Researcher: Which surface of retinoic acid receptor responder protein 2 does this minibinder cover?

The target sequence is MCRKEMRQLLLPLALWLSALGPTGTGGDELSVPQQRGLQVALEKFHNHPPVQWAFKETGVDTASDTSFPGGTFVRLEFGLQQTSCRKKDWRNTECKVKPNGRKRNCLACIKFDSKDRILKQMIHCPIGPPWSQRDPEGQQETQCTQVERAGEEPQSFYFPGTYAFSRSHSSG

The starting binder is QSAANMSPEELEAEEEYIERNMEQDLDDLVENYEEDEFDEIMMNLAQRVPGSRRLQRFLRRQRRRFRRLKRARAQ

This is the structural model for those sequences.
């Protein structure tokens, strides 16, 4: 059907059914902070000067978001694949992934404050042989920890990736 | 930042490390990467010793060699 007069009957129902829950795909949907984090990461990737093409996300392998006093920390591991579009068009939904396009595997860490402003971020999408990447795994974990701690007191106690809430004492 | 805190001796060692590995692996890089990907690798390498005229001149030479080898293999 090529007409713009496409009937809207199914769109509302499809949107509601898609939002009903983890039917067969449980846990594959990104939370709102995770979705925001992915968009931030994609923007940063495409702003990298050597990147010339638009890449689309092809799957999120891990995703988490953690609340703490200074804001929300988002960690994502995801794949990218090259499209036939130039990088300035990376937001264009009509850009199609090339079937044999170049692929990248990325780690992104983003810290948002309470107003969803970016406190700190990093993205790492390694390319090249190991010798061209000085300590990529160790450096990335350190950088991601620094992102997580942005906006926190240096001596604040917390467990990375975990934040326990207790309401038992507050019900008094 | 590690580069901002490196001594002159450490910076020179880093330059030599990059230069040696690039010269050794250039043919493999030509086989495994396209020109835009190679440019990204070179930009990342340049950032490990920012402001090094020696390294920048070396990397420009390697870019020319890469392009020449790519054209030769395309024929």
């Amino acid at each position: 059907m090529c007409r713009k007069e496409m009937r809207q009957l199914l769109l509302p129902l499809a949107l509601w059914l898609s939002a009903l829950g983890p039917t067969g795909t449980g846990g594959d949907e990104l939370s709102v902070p995770q979705q925001r984090g992915l968009q931030v990461a994609l923007e940063k990737f495409h702003n990298h000067p050597p990147v010339q093409w638009a890449f689309k996300e092809t799957g999120v392998d891990t995703a988490s978001d953690t609340s703490f006093p200074g804001g929300t920390f988002v960690r994502l591991e995801f794949g990218l694949q090259q499209t036939s579009c130039r990088k300035k068009d990376w937001r264009n939904t009509e850009c199609k992934v090339k079937p044999n396009g170049r692929k990248r595997n990325c780690l992104a860490c983003i810290k948002f404050d309470s107003k969803d402003r970016i406190l700190k971020q990093m993205i790492h999408c390694p390319i090249g042989p190991p010798w061209s990447q000085r300590d990529p795994e160790g450096q990335q974990e350190t950088q991601c920890t620094q992102v997580e701690r942005a906006g926190e007191e240096p001596q604040s106690f917390y467990f990375p990736g975990t934040y326990a809430f207790s309401r038992s004492h507050s019900s008094g | 930042q590690s580069a901002a805190n490196m001594s002159p001796e450490e910076l020179e060692a880093e330059e030599e490390y990059i230069e040696r590995n690039m010269e050794q692996d250039l043919d493999d890089l030509v086989e495994n990467y396209e020109e835009d990907e190679f440019d990204e690798i070179m930009m990342n390498l340049a950032q490990r010793v920012p402001g090094s005229r020696r390294l920048q001149r070396f990397l420009r030479r390697q870019r020319r060699r890469f392009r020449r080898l790519k054209r030769a293999r395309a024929q």

Modeller: A patch made largely of loops. The binder's first helix surrounds target Trp131, while the following loop and second helix cover target Ile127 and Gly128 and reach Pro50, Arg102 and Arg104. All structures and binding outcomes here are computational estimates, not measurements.

Researcher: What do the binder swaps p.Asn44Ile and p.Leu45Gln do together?

Modeller: They are predicted to destabilize the complex. Binder position 44 only grazes the target either way. Binder Leu45 rests against target Trp131 and Ser132, whereas glutamine hydrogen-bonds to the Ser132 backbone and leaves the tryptophan. The pose shifts, and neither swap can be blamed alone.

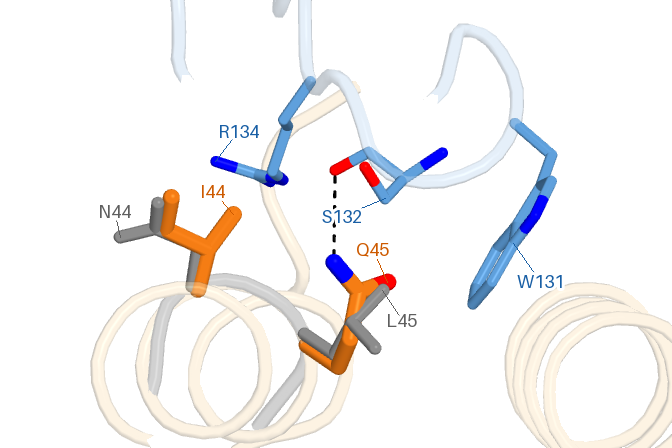
Binder p.Asn44Ile and p.Leu45Gln near target Trp131, Ser132 and Arg134, with old side chains gray, new ones orange and target residues blue. In every panel, a dashed line is a polar contact in that particular model; the text counts only contacts that most of the models share.

Researcher: And p.Leu45Ala alone?

Modeller: Predicted binding is weaker. Alanine makes no lasting target contact, and binder Asp25 stops packing against target Trp131. In this setting, a methyl group seems too short to replace leucine.

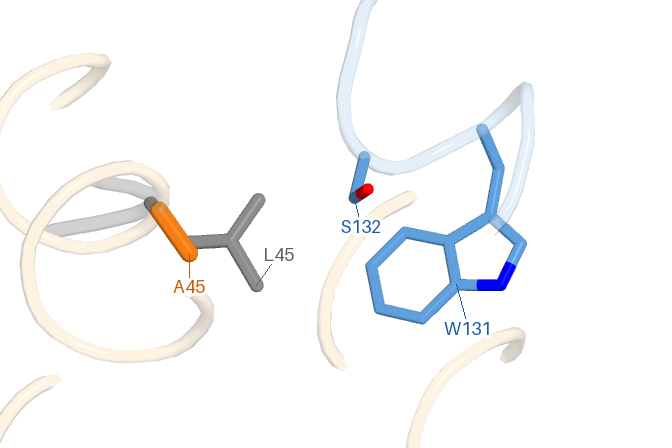
Binder p.Leu45Ala beside target Trp131 and Ser132.

Researcher: What about p.Tyr33Asn, in the loop?

Modeller: It is predicted to be strongly deleterious. The tyrosine lies across target Ile127, Gly128 and Pro129 and hydrogen-bonds to the Gly128 backbone. The variant cannot be placed reliably, perhaps because a small amide cannot cover that stretch as a ring does.

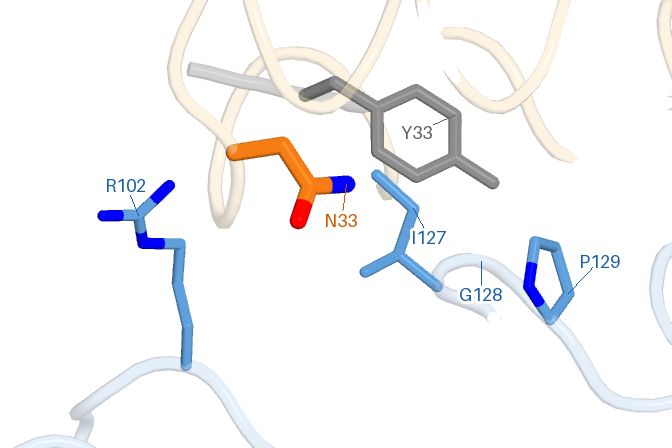
Binder p.Tyr33Asn with target Arg102, Ile127, Gly128 and Pro129.

Researcher: How does p.Ile18Lys fare in the first helix?

Modeller: It weakens predicted binding. Lysine packs against target Trp131, which isoleucine only brushes, but the binder shifts. Despite new contacts elsewhere, binder Asp25 and Leu45 lose their packing against that tryptophan, which may outweigh the gains.

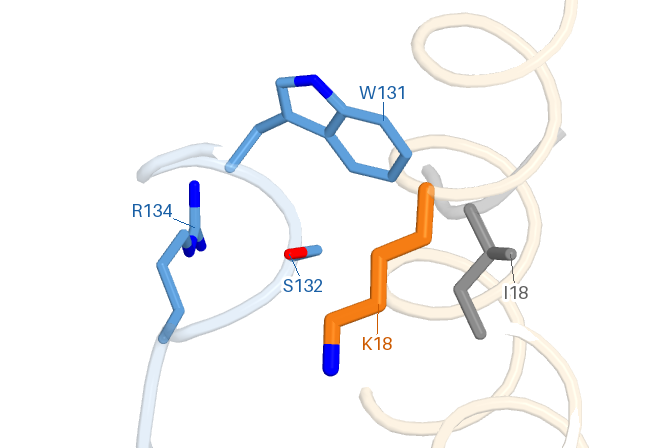
Binder p.Ile18Lys near target Trp131, Ser132 and Arg134.

Researcher: And p.Ile18Met?

Modeller: This is predicted to be deleterious too. Methionine, like isoleucine, only skims target Trp131, and binder Asp25 again loses its packing there. Charge cannot explain both results, so isoleucine's branched shape may matter.

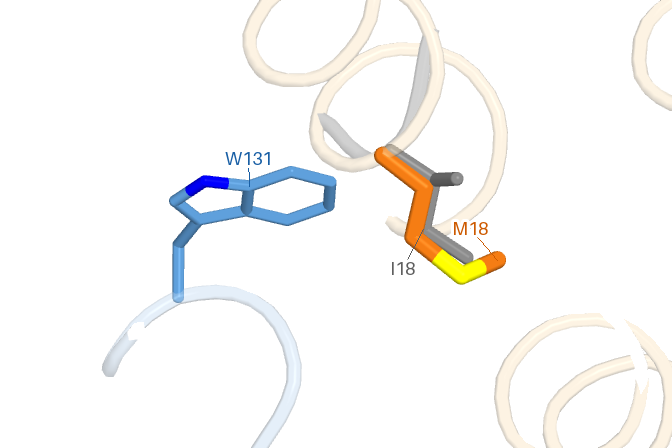
Binder p.Ile18Met beside target Trp131.

Researcher: What happens in the round pairing p.Tyr17Arg with p.Ile41Tyr?

Modeller: Predicted binding is much weaker, with no dependable pose. In the current lead, binder Tyr17 touches target Trp131, and binder Ile41, in the second helix, sits against target Ile127 and Gly128. Losing an aromatic partner, crowding the second site, or both could be responsible.

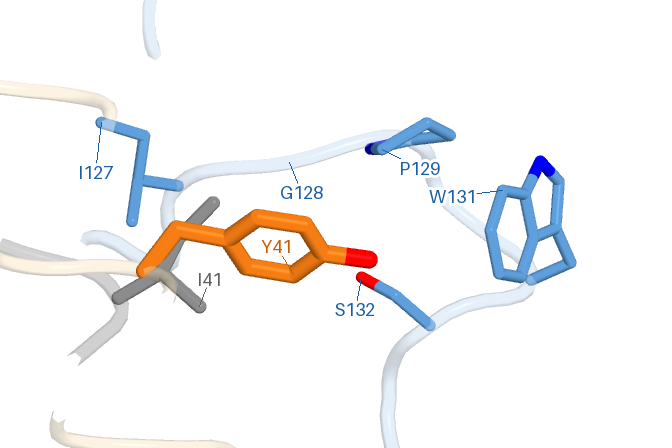
Binder p.Ile41Tyr with target Ile127, Gly128, Pro129, Trp131 and Ser132.

Researcher: What does p.Ile41Lys do by itself?

Modeller: It is predicted to destabilize the complex greatly, and no convincing arrangement emerges. Putting a charge where isoleucine meets target Ile127 and Gly128 probably costs too much lost hydration.

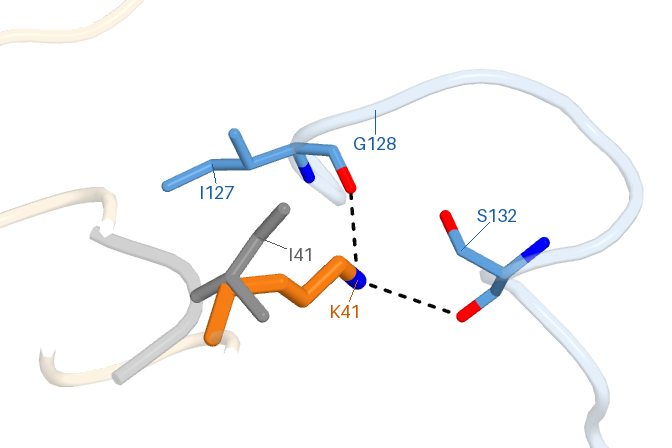
Binder p.Ile41Lys near target Ile127, Gly128 and Ser132.

Researcher: How about p.Asp36Trp, early in the second helix?

Modeller: Predicted binding is weaker. Aspartate hardly reaches target Trp53, while the new ring leans on target Pro50 and Ile127. Binder Arg48 loses its hydrogen bond to the target Ser132 backbone, but the contacts do not clearly explain the result.

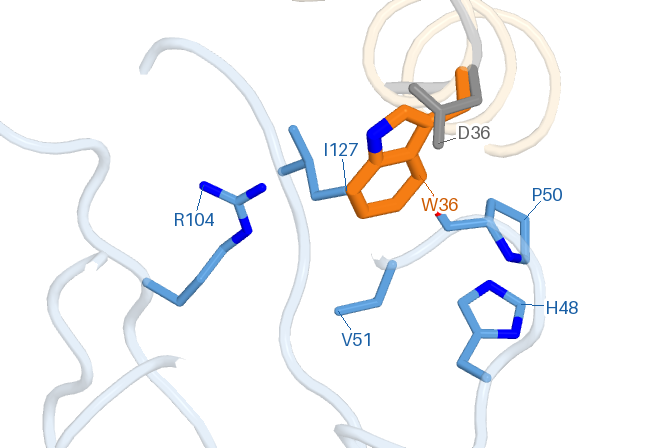
Binder p.Asp36Trp with target His48, Pro50, Val51, Arg104 and Ile127.

Researcher: And p.Asp25Glu with p.Ile41Val?

Modeller: The pair is predicted to be strongly deleterious. Glutamate preserves aspartate's hydrogen bond and packing with target Trp131. Valine keeps target Ile127 but loses Gly128. That missing reach may matter, though neither swap is isolated.

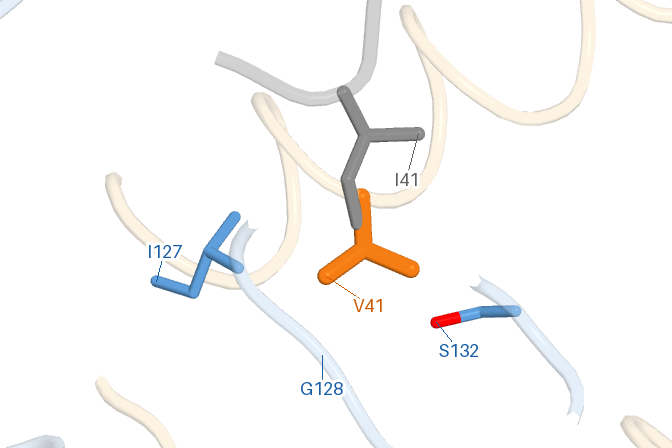
Binder p.Ile41Val beside target Ile127, Gly128 and Ser132.

Researcher: What comes of p.Ile41Phe?

Modeller: Much weaker predicted binding. The ring extends beyond target Ile127 and Gly128 to Pro129, Trp131 and Ser132, but the pose moves. Binder Met22 and Asp25 stop packing against target Trp131, and binder Leu29 leaves target Pro129. The bulk seems to displace the first helix.

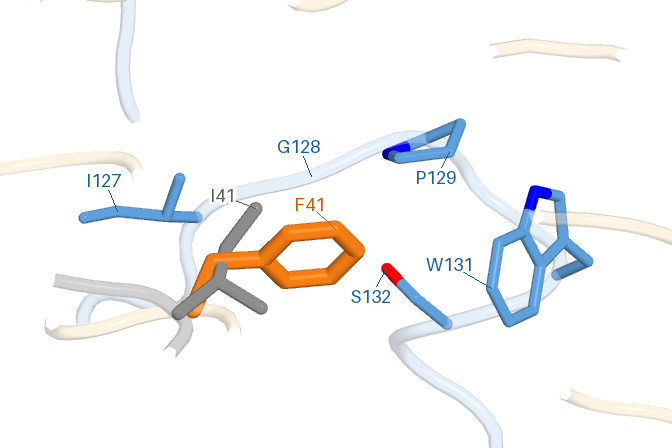
Binder p.Ile41Phe with target Ile127, Gly128, Pro129, Trp131 and Ser132.

Researcher: What about p.Asp25Asn plus p.Asp39Ala?

Modeller: Together they are predicted to destabilize the complex. Asparagine stays against target Trp131 but loses the hydrogen bond, plausibly because an amide is a weaker acceptor than a carboxylate. Binder position 39 has no persistent contact either way, yet could contribute, since its neighbour Glu40 loses a salt bridge to target Arg104.

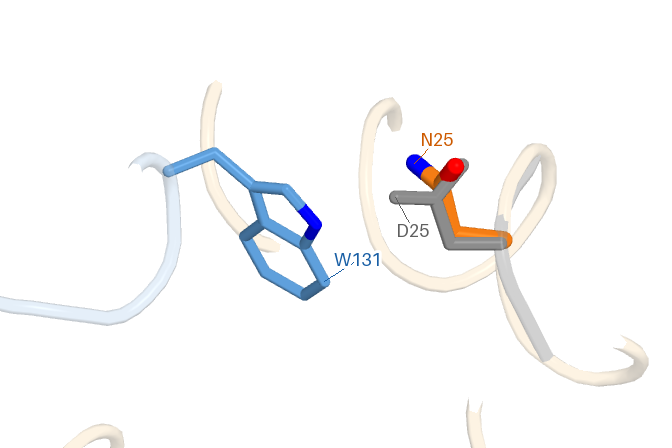
Binder p.Asp25Asn beside target Trp131.

Researcher: And p.Glu37Leu, in the second helix?

Modeller: Predicted binding is far weaker, and the binder's placement becomes uncertain. Glutamate lies against target Arg102 and Ile127 and forms a salt bridge with that arginine. Leucine cannot pair with the charge, a likely reason.

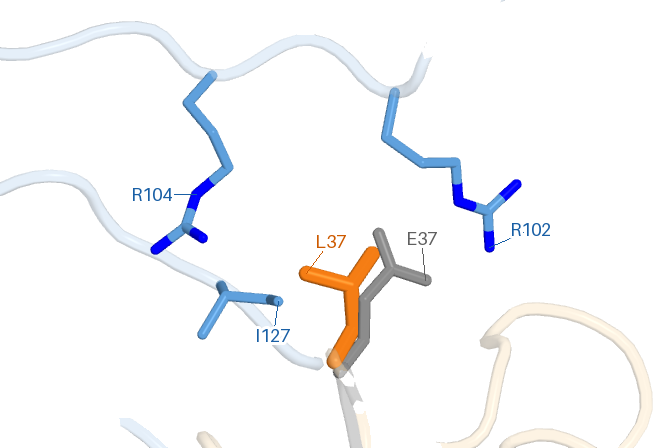
Binder p.Glu37Leu overlaid on the earlier pose, with target Arg102, Arg104 and Ile127.

Researcher: How does the round with p.Glu40Gly and p.Ile41Tyr go?

Modeller: It is predicted to be strongly deleterious, with no trustworthy pose. Glycine removes a side chain that touches target Pro50 and Ile127 and pairs with Arg104, and it may loosen the helix. Tyrosine may crowd target Ile127 and Gly128. Their effects cannot be separated, and the starting design remains the current lead.

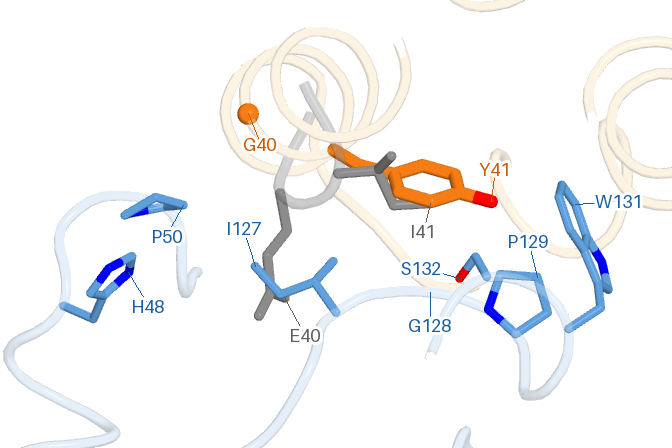
Binder p.Glu40Gly and p.Ile41Tyr with target residues including Pro50, Ile127, Gly128 and Trp131.

Researcher: What about p.Asn32Lys, at the end of the first helix?

Modeller: Predicted binding is much stronger, making this the current lead. Asparagine grazes target Arg102, while lysine has no regular partner on the target. Binder Asp36 gains contact with target Gln52, and binder Tyr33 loses target Pro129. These changes do not explain so large a gain. Lysine might favor the helix or offset nearby acidic binder residues.

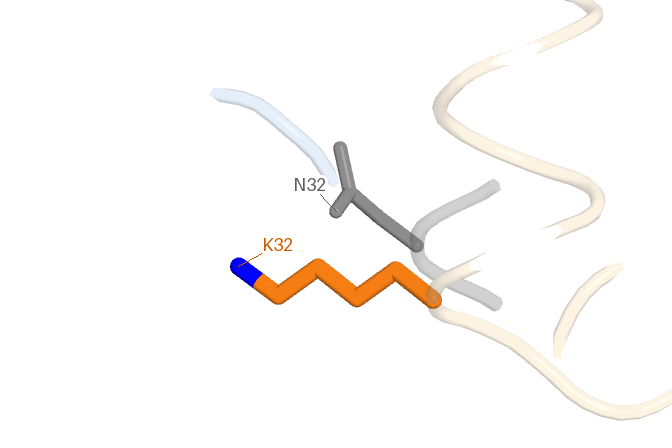
Binder p.Asn32Lys, with no target residue close enough to draw.

Researcher: With binder Lys32 kept, what do p.Met43Tyr and p.Leu45Ala do?

Modeller: They are predicted to stabilize the complex, and both join the current lead. Tyrosine retains methionine's contacts with target His48 and Pro50 and adds Pro49, and aromatic rings often pack well against prolines. Alanine gives up target Trp131 but stays against Ser132, forming a hydrogen bond between their backbones. Binder Ile18 and Leu29 now pack against target Trp131, and binder Asn44 hydrogen-bonds to target His48. Although p.Leu45Ala alone weakens predicted binding in the starting design, the background now differs, so neither swap gets sole credit.

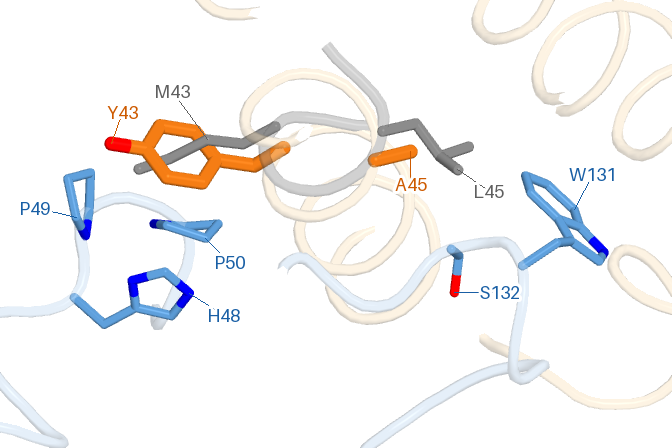
Binder p.Met43Tyr and p.Leu45Ala with target His48, Pro49, Pro50, Trp131 and Ser132.

Researcher: And p.Tyr43Phe on that design?

Modeller: It is predicted to be neutral, so tyrosine stays. Phenylalanine covers the same target His48, Pro49 and Pro50, suggesting that the hydroxyl adds little.

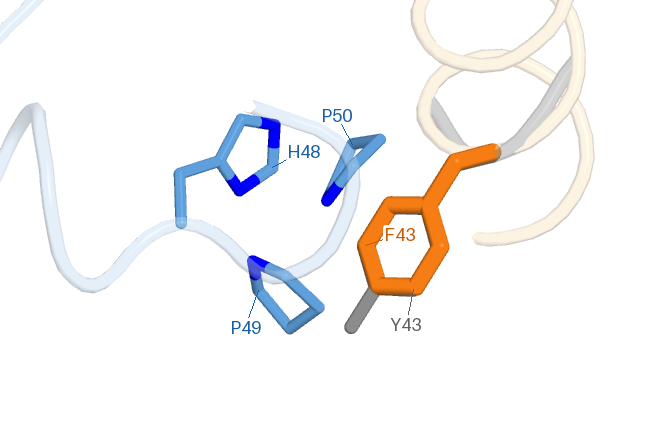
Binder p.Tyr43Phe beside target His48, Pro49 and Pro50.

Researcher: Which design is best overall?

Modeller: The one carrying p.Asn32Lys, p.Met43Tyr and p.Leu45Ala, with a confidently modelled interface and much stronger predicted binding than the start.

Its sequence is QSAANMSPEELEAEEEYIERNMEQDLDDLVEKYEEDEFDEIMYNAAQRVPGSRRLQRFLRRQRRRFRRLKRARAQ

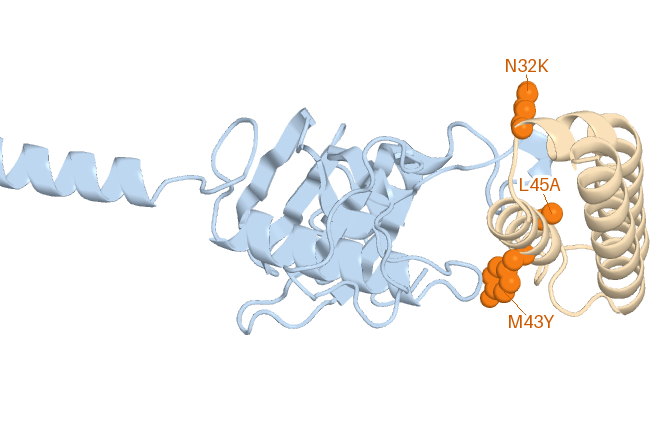
The whole final complex, with the target pale blue, the binder pale orange and side chains that differ from the start as orange spheres.

Researcher: So what does this target want from a binder?

Modeller: The predictions favor enclosing target Trp131 with binder Tyr17, Ile18, Asn21, Met22 and Leu29, plus a hydrogen bond from binder Asp25. Over target Ile127 and Gly128, they favor tyrosine at binder position 33 and isoleucine at 41. Acidic binder residues 37 and 40 complement target Arg102 and Arg104. Lysine is favored at binder position 32, and either tyrosine or phenylalanine suits 43, alongside alanine at 45.

They argue against charge or aromatic bulk at binder position 41, losing the ring at 33 or the acid at 37, and adding contacts at the expense of the packing around target Trp131.